# Tuning a minibinder against a DUF7352 protein

The target is a DUF7352 domain-containing protein from Gammaproteobacteria.

Target sequence: MKTIHQYQLANDKQVTSLALREGFRIVRCEYVVAQKRVYLWVEEPLKIDLPVSEHQFMVVGSGVPVPVSHCYVDTAVDPFGPEAFHVYQVVNNAASATDEERSVHRPPAESALRLSA

Starting binder: GGELRRLSERIQRENERPDRPAMREISAGHSVAELKRYLANNRAMLRYYAGDPKLAHTYRFYIRVFEEVIREKERAQQ

Modelled complex:
């Protein structure tokens, strides 16, 4: 037994953590105009004995740089404008996060890369 | 059977478009002239992204919704 769940993702540059059951499959994303949010459709097993783990996603606009470690998922588009919203799965490589960046007083590496590109 | 599976897969794809009612309601709040501009833009984007099956599918859906709402608004004004 399995089903499709929908999850609202945070706005630009904010990370959304989803608790997903092992065996999940990302179906697609979509921009929901009424909510001004990107939603993610995920197919999940209904077996309650399967483990659940955290998976992190972010939404960025076109031309916004992201760390090379992040994995592209899907693109949602606004039917009323030219805007495209690209969903990436956040992969936290230790090389991209330094001790100074953990202090949160500097832009995160993804924010700094986006501003300088 | 293949026919039952194929029908089930089509119904599932259509049900994966939960944005349709909200998009129709928002579109109804726009003028016919504005909707025709959005329709033209979406048709141009479909041509541009014709090689991307996911985006092309999305733009075909948007085009269908805009066409439906335009027809409904034009009939209501007659």
């Amino acid at each position: 037994m399995k089903t499709i769940h929908q999850y609202q993702l945070a706005n630009d540059k904010q990370v959304t953590s989803l608790a997903l059951r092992e065996g999940f499959r990302i179906v697609r994303c979509e921009y929901v105009v009424a909510q001004k949010r990107v939603y993610l459709w995920v197919e999940e097993p209904l077996k309650i004995d399967l483990p659940v783990s955290e998976h992190q996603f972010m939404v960025v606009g076109s031309g916004v740089p992201v760390p090379v470690s992040h994995c592209y998922v899907d693109t949602a588009v606004d039917p009323f404008g030219p805007e495209a919203f690209h969903v990436y799965q956040v992969v936290n490589n230790a090389a991209s996060a330094t001790d100074e960046e953990r202090s949160v007083h500097r832009p995160p590496a993804e924010s700094a890369l986006r501003l300088s590109a | 059977g293949g026919e039952l599976r194929r029908l089930s897969e089509r119904i599932q794809r259509e049900n994966e478009r939960p944005d349709r009612p909200a998009m129709r309601e928002i579109s109804a709040g726009h003028s016919v002239a504005e909707l025709k501009r959005y329709l033209a833009n979406n048709r141009a984007m479909l041509r541009y992204y014709a090689g991307d099956p996911k985006l092309a599918h999305t733009y075909r859906f948007y085009i269908r919704v805009f066409e439906e709402v335009i027809r409904e608004k034009e009939r209501a004004q007659q």

Every structure and every effect on binding here is a computer model's prediction, and none has been measured.

## Round 1

Problem: The binder's Ile26 rests against target Val33, Ala34 and Phe80, and its Leu55 against target Thr75. What happens with Ile26 to Glu and Leu55 to Asn?

Solution: The predicted effect is neutral, so the starting design remains the reference, the best design so far. The binder shifts, Glu26 keeps only Phe80, and Asn55 has no steady partner. New contacts from binder Ala22 and Met23 may compensate.

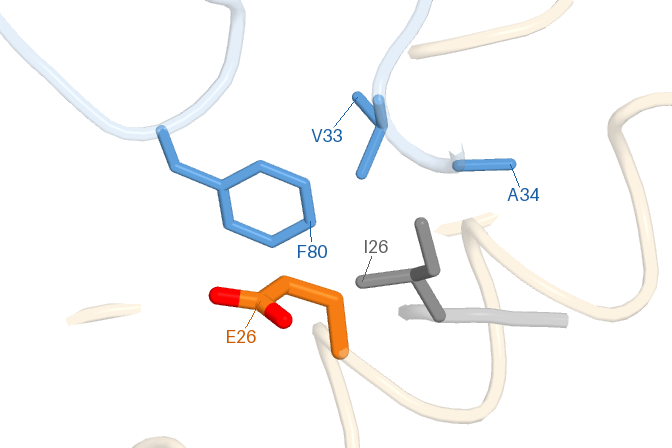
Ile26 to Glu, with the old side chain gray, the new one orange, and target Val33, Ala34 and Phe80 blue. Throughout, dashed lines are the polar contacts of just the one model drawn; only those that persist from model to model count as bonds in the text.

## Round 2

Problem: Ala22, in the binder's first helix, just grazes target Ala34. What does Ala22 to Val do?

Solution: It brings a predicted loss. Val22 does sit against Ala34, but the binder moves and its Tyr62 loses a hydrogen bond to the backbone of target Val77. The branched side chain may need more room than this spot offers.

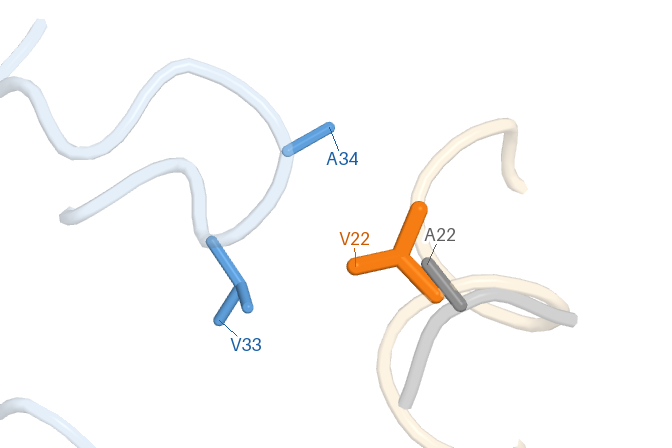
Ala22 to Val beside target Val33 and Ala34.

## Round 3

Problem: In the binder's third helix, Tyr59 and Tyr62 both lean on target Val77. Tyr62 also bonds to its backbone and touches target Pro79. How do Tyr59 to Gln and Tyr62 to Glu fare?

Solution: The predicted loss is large, and the model cannot place the binder reliably. Polar side chains probably cover this nonpolar patch poorly, though neither change is tested alone.

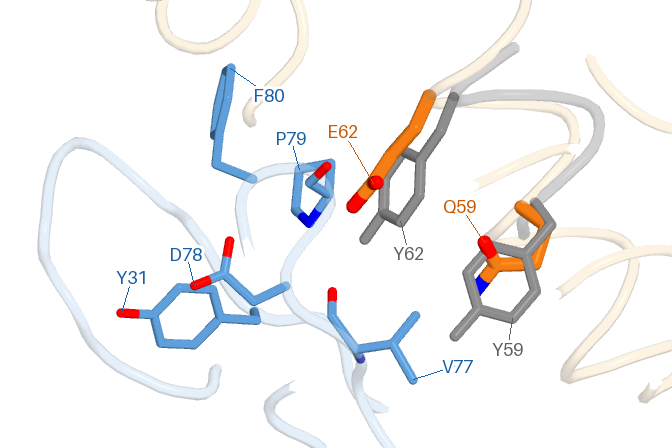
Tyr59 to Gln and Tyr62 to Glu on the reference pose, near target Val77, Asp78 and Pro79.

## Round 4

Problem: Binder Leu55 meets target Thr75, while binder Tyr62 spans target Val77 and Pro79. What follows from Leu55 to Asn with Tyr62 to Val?

Solution: The predicted effect is strongly negative, with no dependable pose. Asn55 was tolerated in round 1, so suspicion falls on Val62, which lacks both tyrosine's reach and its hydrogen-bonding hydroxyl.

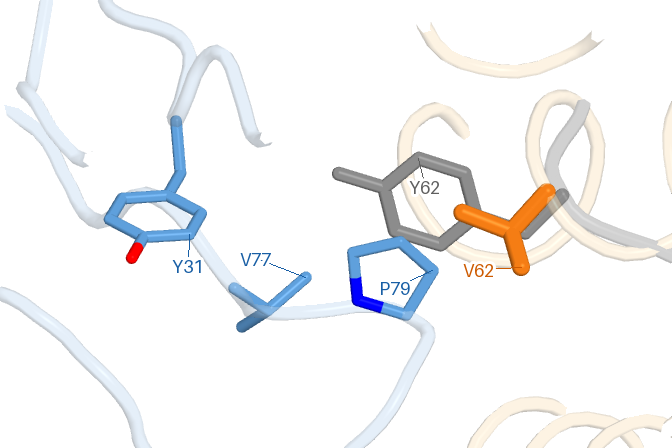
Tyr62 to Val on the reference pose, with target Tyr31, Val77 and Pro79.

## Round 5

Problem: Binder Ile26 lies among target Val33, Ala34 and Phe80. How does the site respond to Ile26 to Trp?

Solution: A large predicted loss follows, and the binder's placement becomes uncertain. Since glutamate was tolerated here, the likely trouble is the bulk of the rigid indole ring.

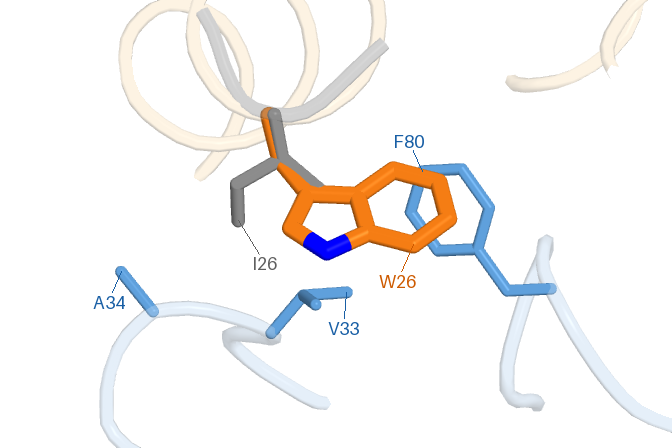
Ile26 to Trp on the reference pose, with target Val33, Ala34 and Phe80.

## Round 6

Problem: Binder Gln12 has no steady partner, while Phe66 in the third helix presses on target Pro79 and Phe80. What comes of Gln12 to Leu and Phe66 to Pro?

Solution: The pair gives a large predicted loss and no trustworthy pose. Proline removes an aromatic contact and tends to break helices, making it the likelier cause, although Leu12 could contribute.

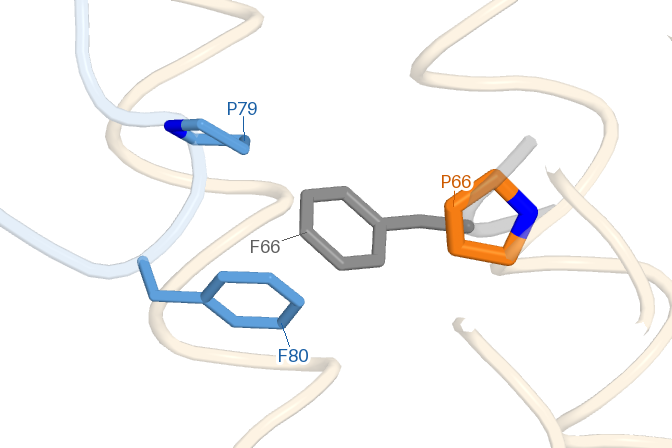
Phe66 to Pro on the reference pose, beside target Pro79 and Phe80.

## Round 7

Problem: Asn42, in the binder's second helix, hydrogen-bonds to the backbone of target Pro79. What is the effect of Asn42 to Phe?

Solution: The predicted effect is strongly negative, and the model settles on no clear arrangement. Phenylalanine cannot donate that bond, and its ring may crowd the target's loop.

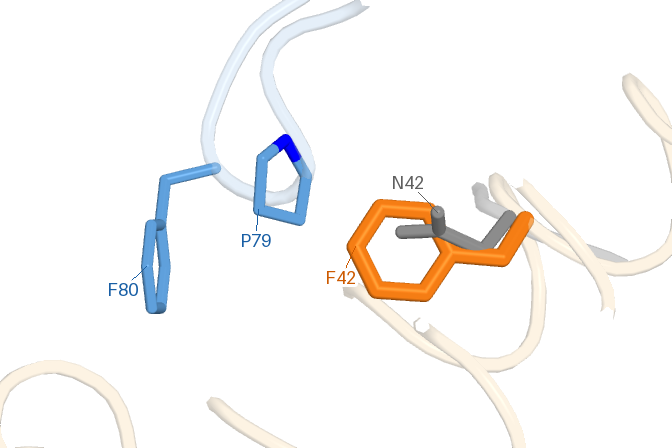
Asn42 to Phe on the reference pose, near target Pro79 and Phe80.

## Round 8

Problem: The ring of binder Phe66 lies against target Pro79 and Phe80. How does Phe66 to Arg compare?

Solution: It produces a large predicted loss, leaving the pose unresolved. Arginine suits helices, so this result suggests that the nonpolar packing itself matters at this position.

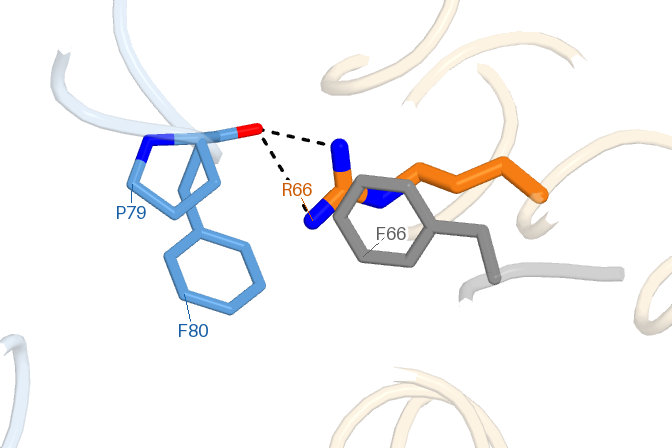
Phe66 to Arg with target Pro79 and Phe80.

## Round 9

Problem: Binder Arg17 forms a salt bridge with target Glu30 but also sits near the positive charge of target Arg28. Where does Arg17 to His lead?

Solution: Predicted binding is about level, and the reference stays. His17 only brushes Glu30. In the shifted pose, binder Asp19 bonds to the backbone of target Val33 and Ala34, perhaps offsetting contacts lost by binder Ile26, Leu55 and Tyr62.

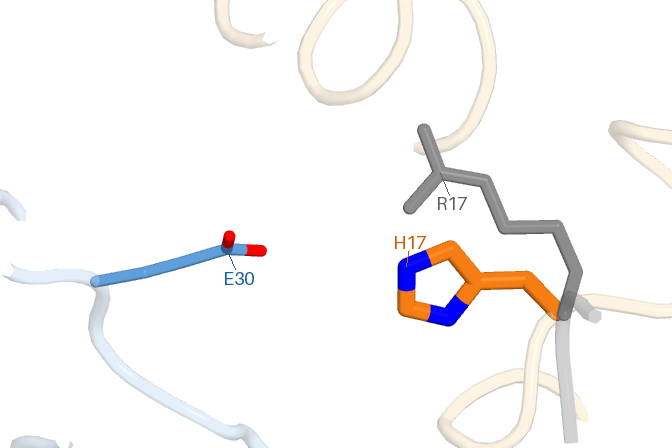
Arg17 to His near target Glu30.

## Round 10

Problem: Binder Ile26 touches target Val33, Ala34 and Phe80, and binder Leu55 touches target Thr75. What about Ile26 to Leu with Leu55 to Phe?

Solution: The predicted effect is negative, with no reliable placement. Both positions stay hydrophobic, so shape or size is the probable issue, but the two changes cannot be separated.

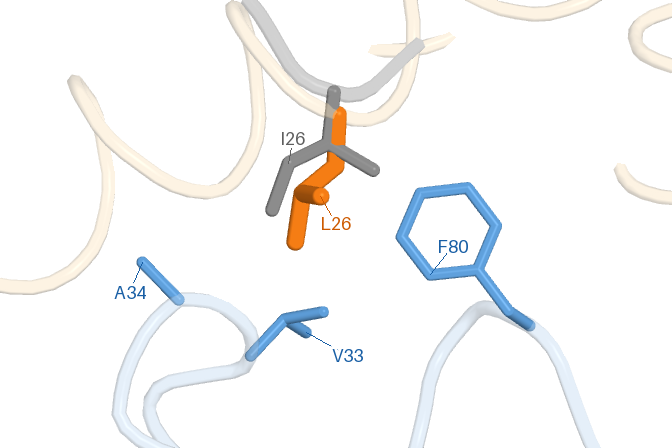
Ile26 to Leu on the reference pose, with target Val33, Ala34 and Phe80.

## Round 11

Problem: Asp19, in the binder's first helix, lies near target Glu30, which is also negative. What does Asp19 to Asn do?

Solution: The predicted gain is large, and this design becomes the reference. The binder repositions, with Asn19 touching target Val33 and hydrogen-bonding to the backbone of target Tyr31 and Val33. Binder Ala22 and Leu55 gain contacts with target Ala34 and Val77, respectively. The neutral amide probably helps twice: it removes charge repulsion, and it can both donate and accept hydrogen bonds, as a stretch of exposed backbone requires.

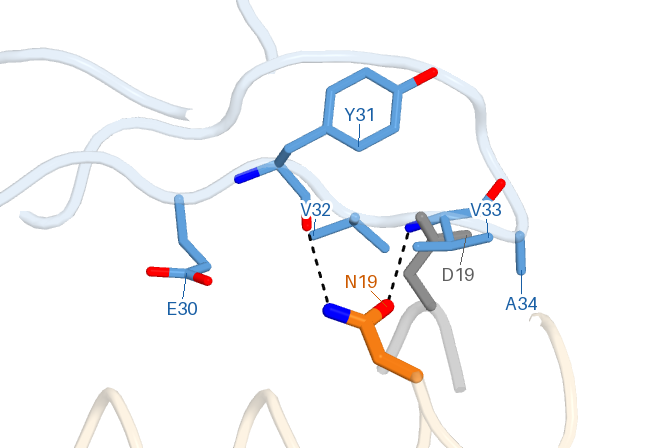
Asp19 to Asn alongside target Glu30 through Ala34.

## Round 12

Problem: In the new reference, binder Asn15 rests on target Glu30 and Trp41, and binder Ala22 on target Val33 and Ala34. How do Asn15 to Leu and Ala22 to Met fare?

Solution: Together they cause a large predicted loss. The pose moves, Leu15 trades that packing for a backbone hydrogen bond with target Arg28, and Met22 keeps only Ala34. Either bulkier side chain could be unseating the first helix.

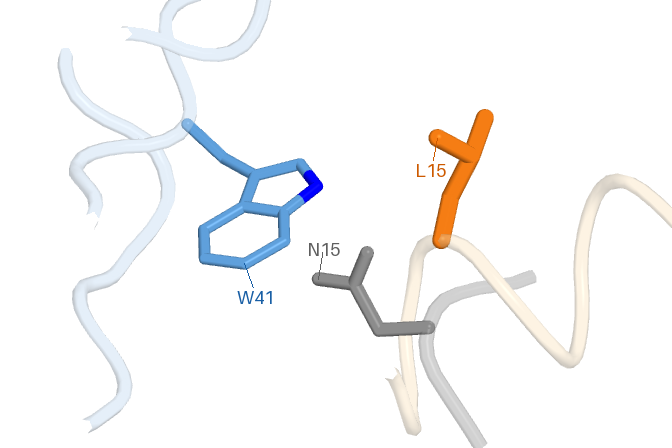
Asn15 to Leu near target Trp41.

## Round 13

Problem: Tyr38, in the binder's second helix, leans on target Phe80, while Asp52 in a binder loop has no steady partner. What follows from Tyr38 to Lys and Asp52 to Ser?

Solution: The predicted effect is positive, and both changes join the reference. Lys38 still touches Phe80 and adds a hydrogen bond to its backbone. Ser52 makes no lasting contact, but binder Ser8 and Lys54 now engage target Arg28, and Lys54 bonds to the backbone of target Cys29. The benefit could come from either the bond at 38 or an adjustment around the loop.

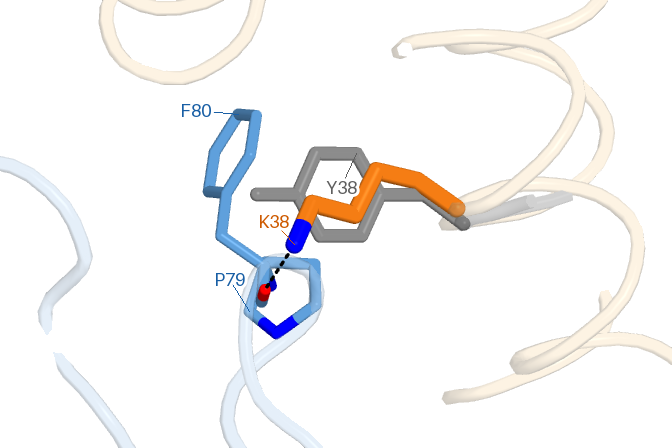
Tyr38 to Lys beside target Pro79 and Phe80.

## Round 14

Problem: Binder Gln12 now lies against target Arg28, and binder Lys38 holds target Phe80. What happens with Gln12 to Arg and Lys38 to Arg?

Solution: A large predicted loss results. Arg38 preserves lysine's contacts, but Arg12 leaves Arg28, and binder Leu4 and Leu7 come off target Val27. Repulsion between Arg12 and the target's arginine is a plausible cause.

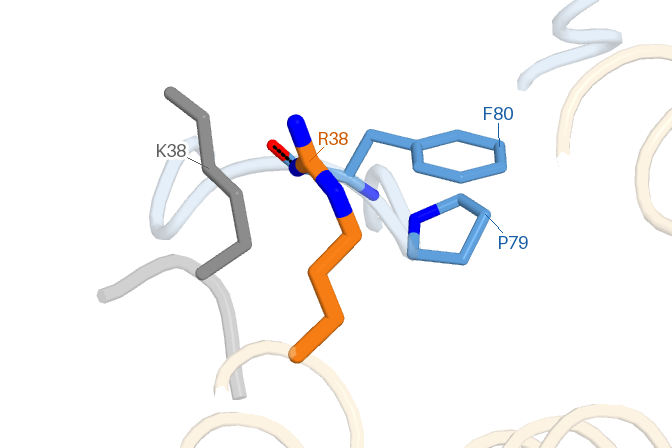
Lys38 to Arg beside target Pro79 and Phe80.

## Round 15

Problem: Binder Ala22 sits against target Val33 and Ala34, while binder Ile26 now touches only target Phe80. What do Ala22 to Ser and Ile26 to Glu do?

Solution: The predicted effect is neutral, and neither is kept. Both new residues retain the old contacts. Serine is presumably small enough to fit, and glutamate's methylene groups can still lie against a ring.

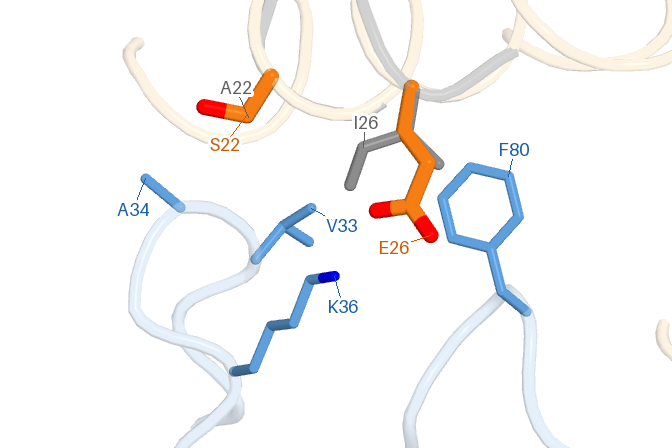
Ala22 to Ser and Ile26 to Glu, with target Val33, Ala34, Lys36 and Phe80.

## Round 16

Problem: His30, in a binder loop, touches target Phe80, as does binder Lys38, which also bonds to its backbone. How do His30 to Lys and Lys38 to Tyr compare?

Solution: Predicted binding is essentially unchanged, so the reference stands. Both positions still touch Phe80, although the hydrogen bond disappears. Unless Lys30 compensates, that bond probably explains little of the predicted gain in round 13.

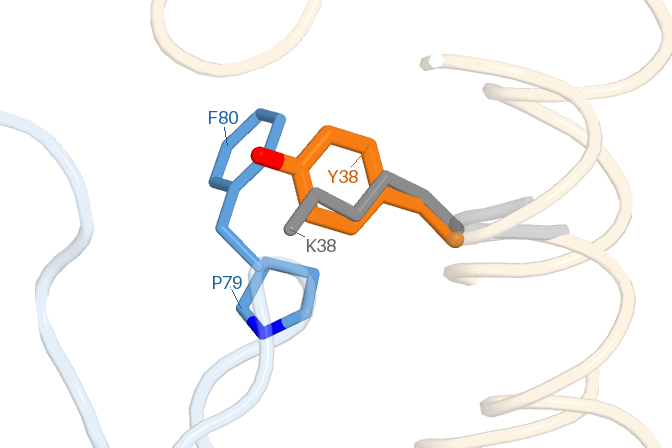
Lys38 to Tyr with target Pro79 and Phe80.

## Round 17

Problem: Binder Asn15 contacts target Glu30 and Trp41, while Tyr49 in the second helix skims target Ser62, Ala84 and His86. What comes of Asn15 to His and Tyr49 to Leu?

Solution: The predicted effect is strongly negative. Neither new residue holds a steady contact, and the start of the first helix loses contacts with target Val27 and Arg28. As in round 12, position 15 may prefer compact asparagine, but both tests include a second change.

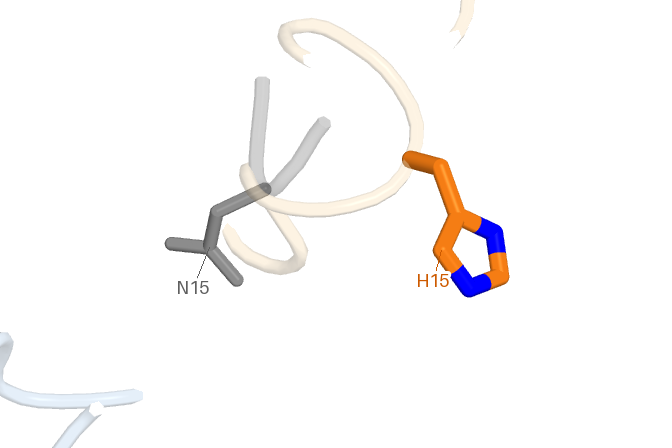
Asn15 to His, with no target residue near enough to draw.

## Round 18

Problem: Binder Gln12 rests along target Arg28. What does Gln12 to Lys do by itself?

Solution: It gives a large predicted loss. Lys12 finds no steady partner, binder Leu4 and Leu7 leave target Val27, and binder Ser8 loses its backbone hydrogen bond with Arg28. This echoes round 14 and supports the idea that positive charge here pushes the helix away.

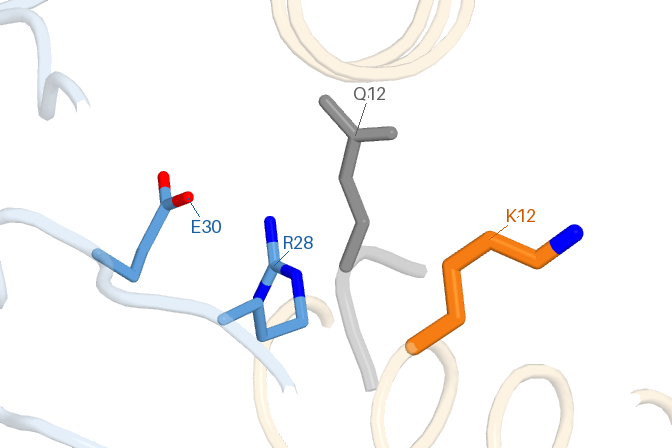
Gln12 to Lys near target Arg28 and Glu30.

## Round 19

Problem: Binder Ile11 nestles among target Val27, Arg28 and Trp41, and binder Asn42 bonds to the backbone of target Pro79. How do Ile11 to Leu and Asn42 to Met fare?

Solution: The predicted loss is large. Leu11 only grazes target Ile4 and Trp41, Met42 touches Pro79 without the bond, and binder Ser8, Gln12 and Asn15 all lose contacts. The altered branching at 11, the missing donor at 42, or both may be responsible.

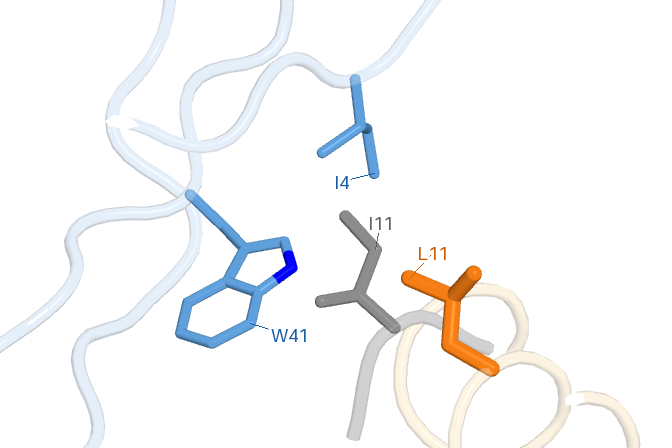
Ile11 to Leu with target Ile4 and Trp41.

## What this target wants

The best design is the reference from round 13. It carries Asp19 to Asn, Tyr38 to Lys and Asp52 to Ser, and shows a large predicted gain over the start, with a confidently modelled interface.

Final binder: GGELRRLSERIQRENERPNRPAMREISAGHSVAELKRKLANNRAMLRYYAGSPKLAHTYRFYIRVFEEVIREKERAQQ

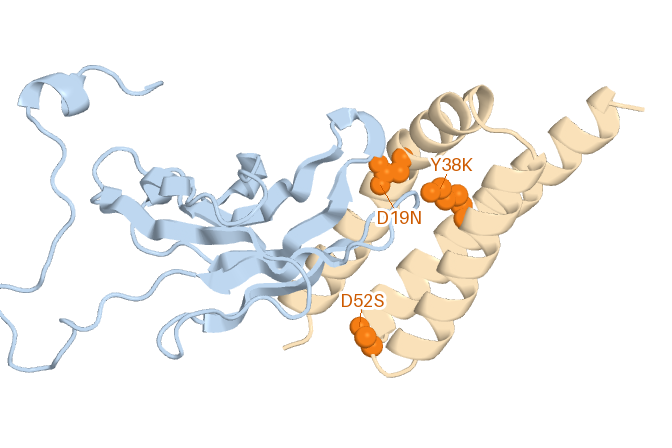
The final complex, with the target pale blue, the binder pale orange and the changed side chains as orange spheres.

The predictions favor a binder that covers two patches. Along target Val27 to Ala34 and nearby Trp41, the clearest preference is for a neutral amide at binder position 19, where asparagine pairs with the target's backbone and avoids placing a negative charge beside Glu30. Binder Leu4, Leu7 and Ile11 supply nonpolar packing, with uncharged Gln12 and Asn15 alongside. Positive charge at 12 is disfavored, and position 22 appears to need something small, such as alanine or serine.

Around target Val77, Pro79 and Phe80, the predictions favor the aromatic rings of binder Tyr62 and Phe66, and possibly Tyr59, along with hydrogen bonds from Tyr62 and Asn42 to the target's backbone. Binder positions 26, 30 and 38 are more forgiving: in paired changes, 26 accepts glutamate, 30 accepts lysine, and 38 takes lysine or tyrosine. On this side, the modelled results argue against tryptophan at 26, nonpolar replacements for Asn42, and trading the third helix's rings for charged, short or helix-breaking residues.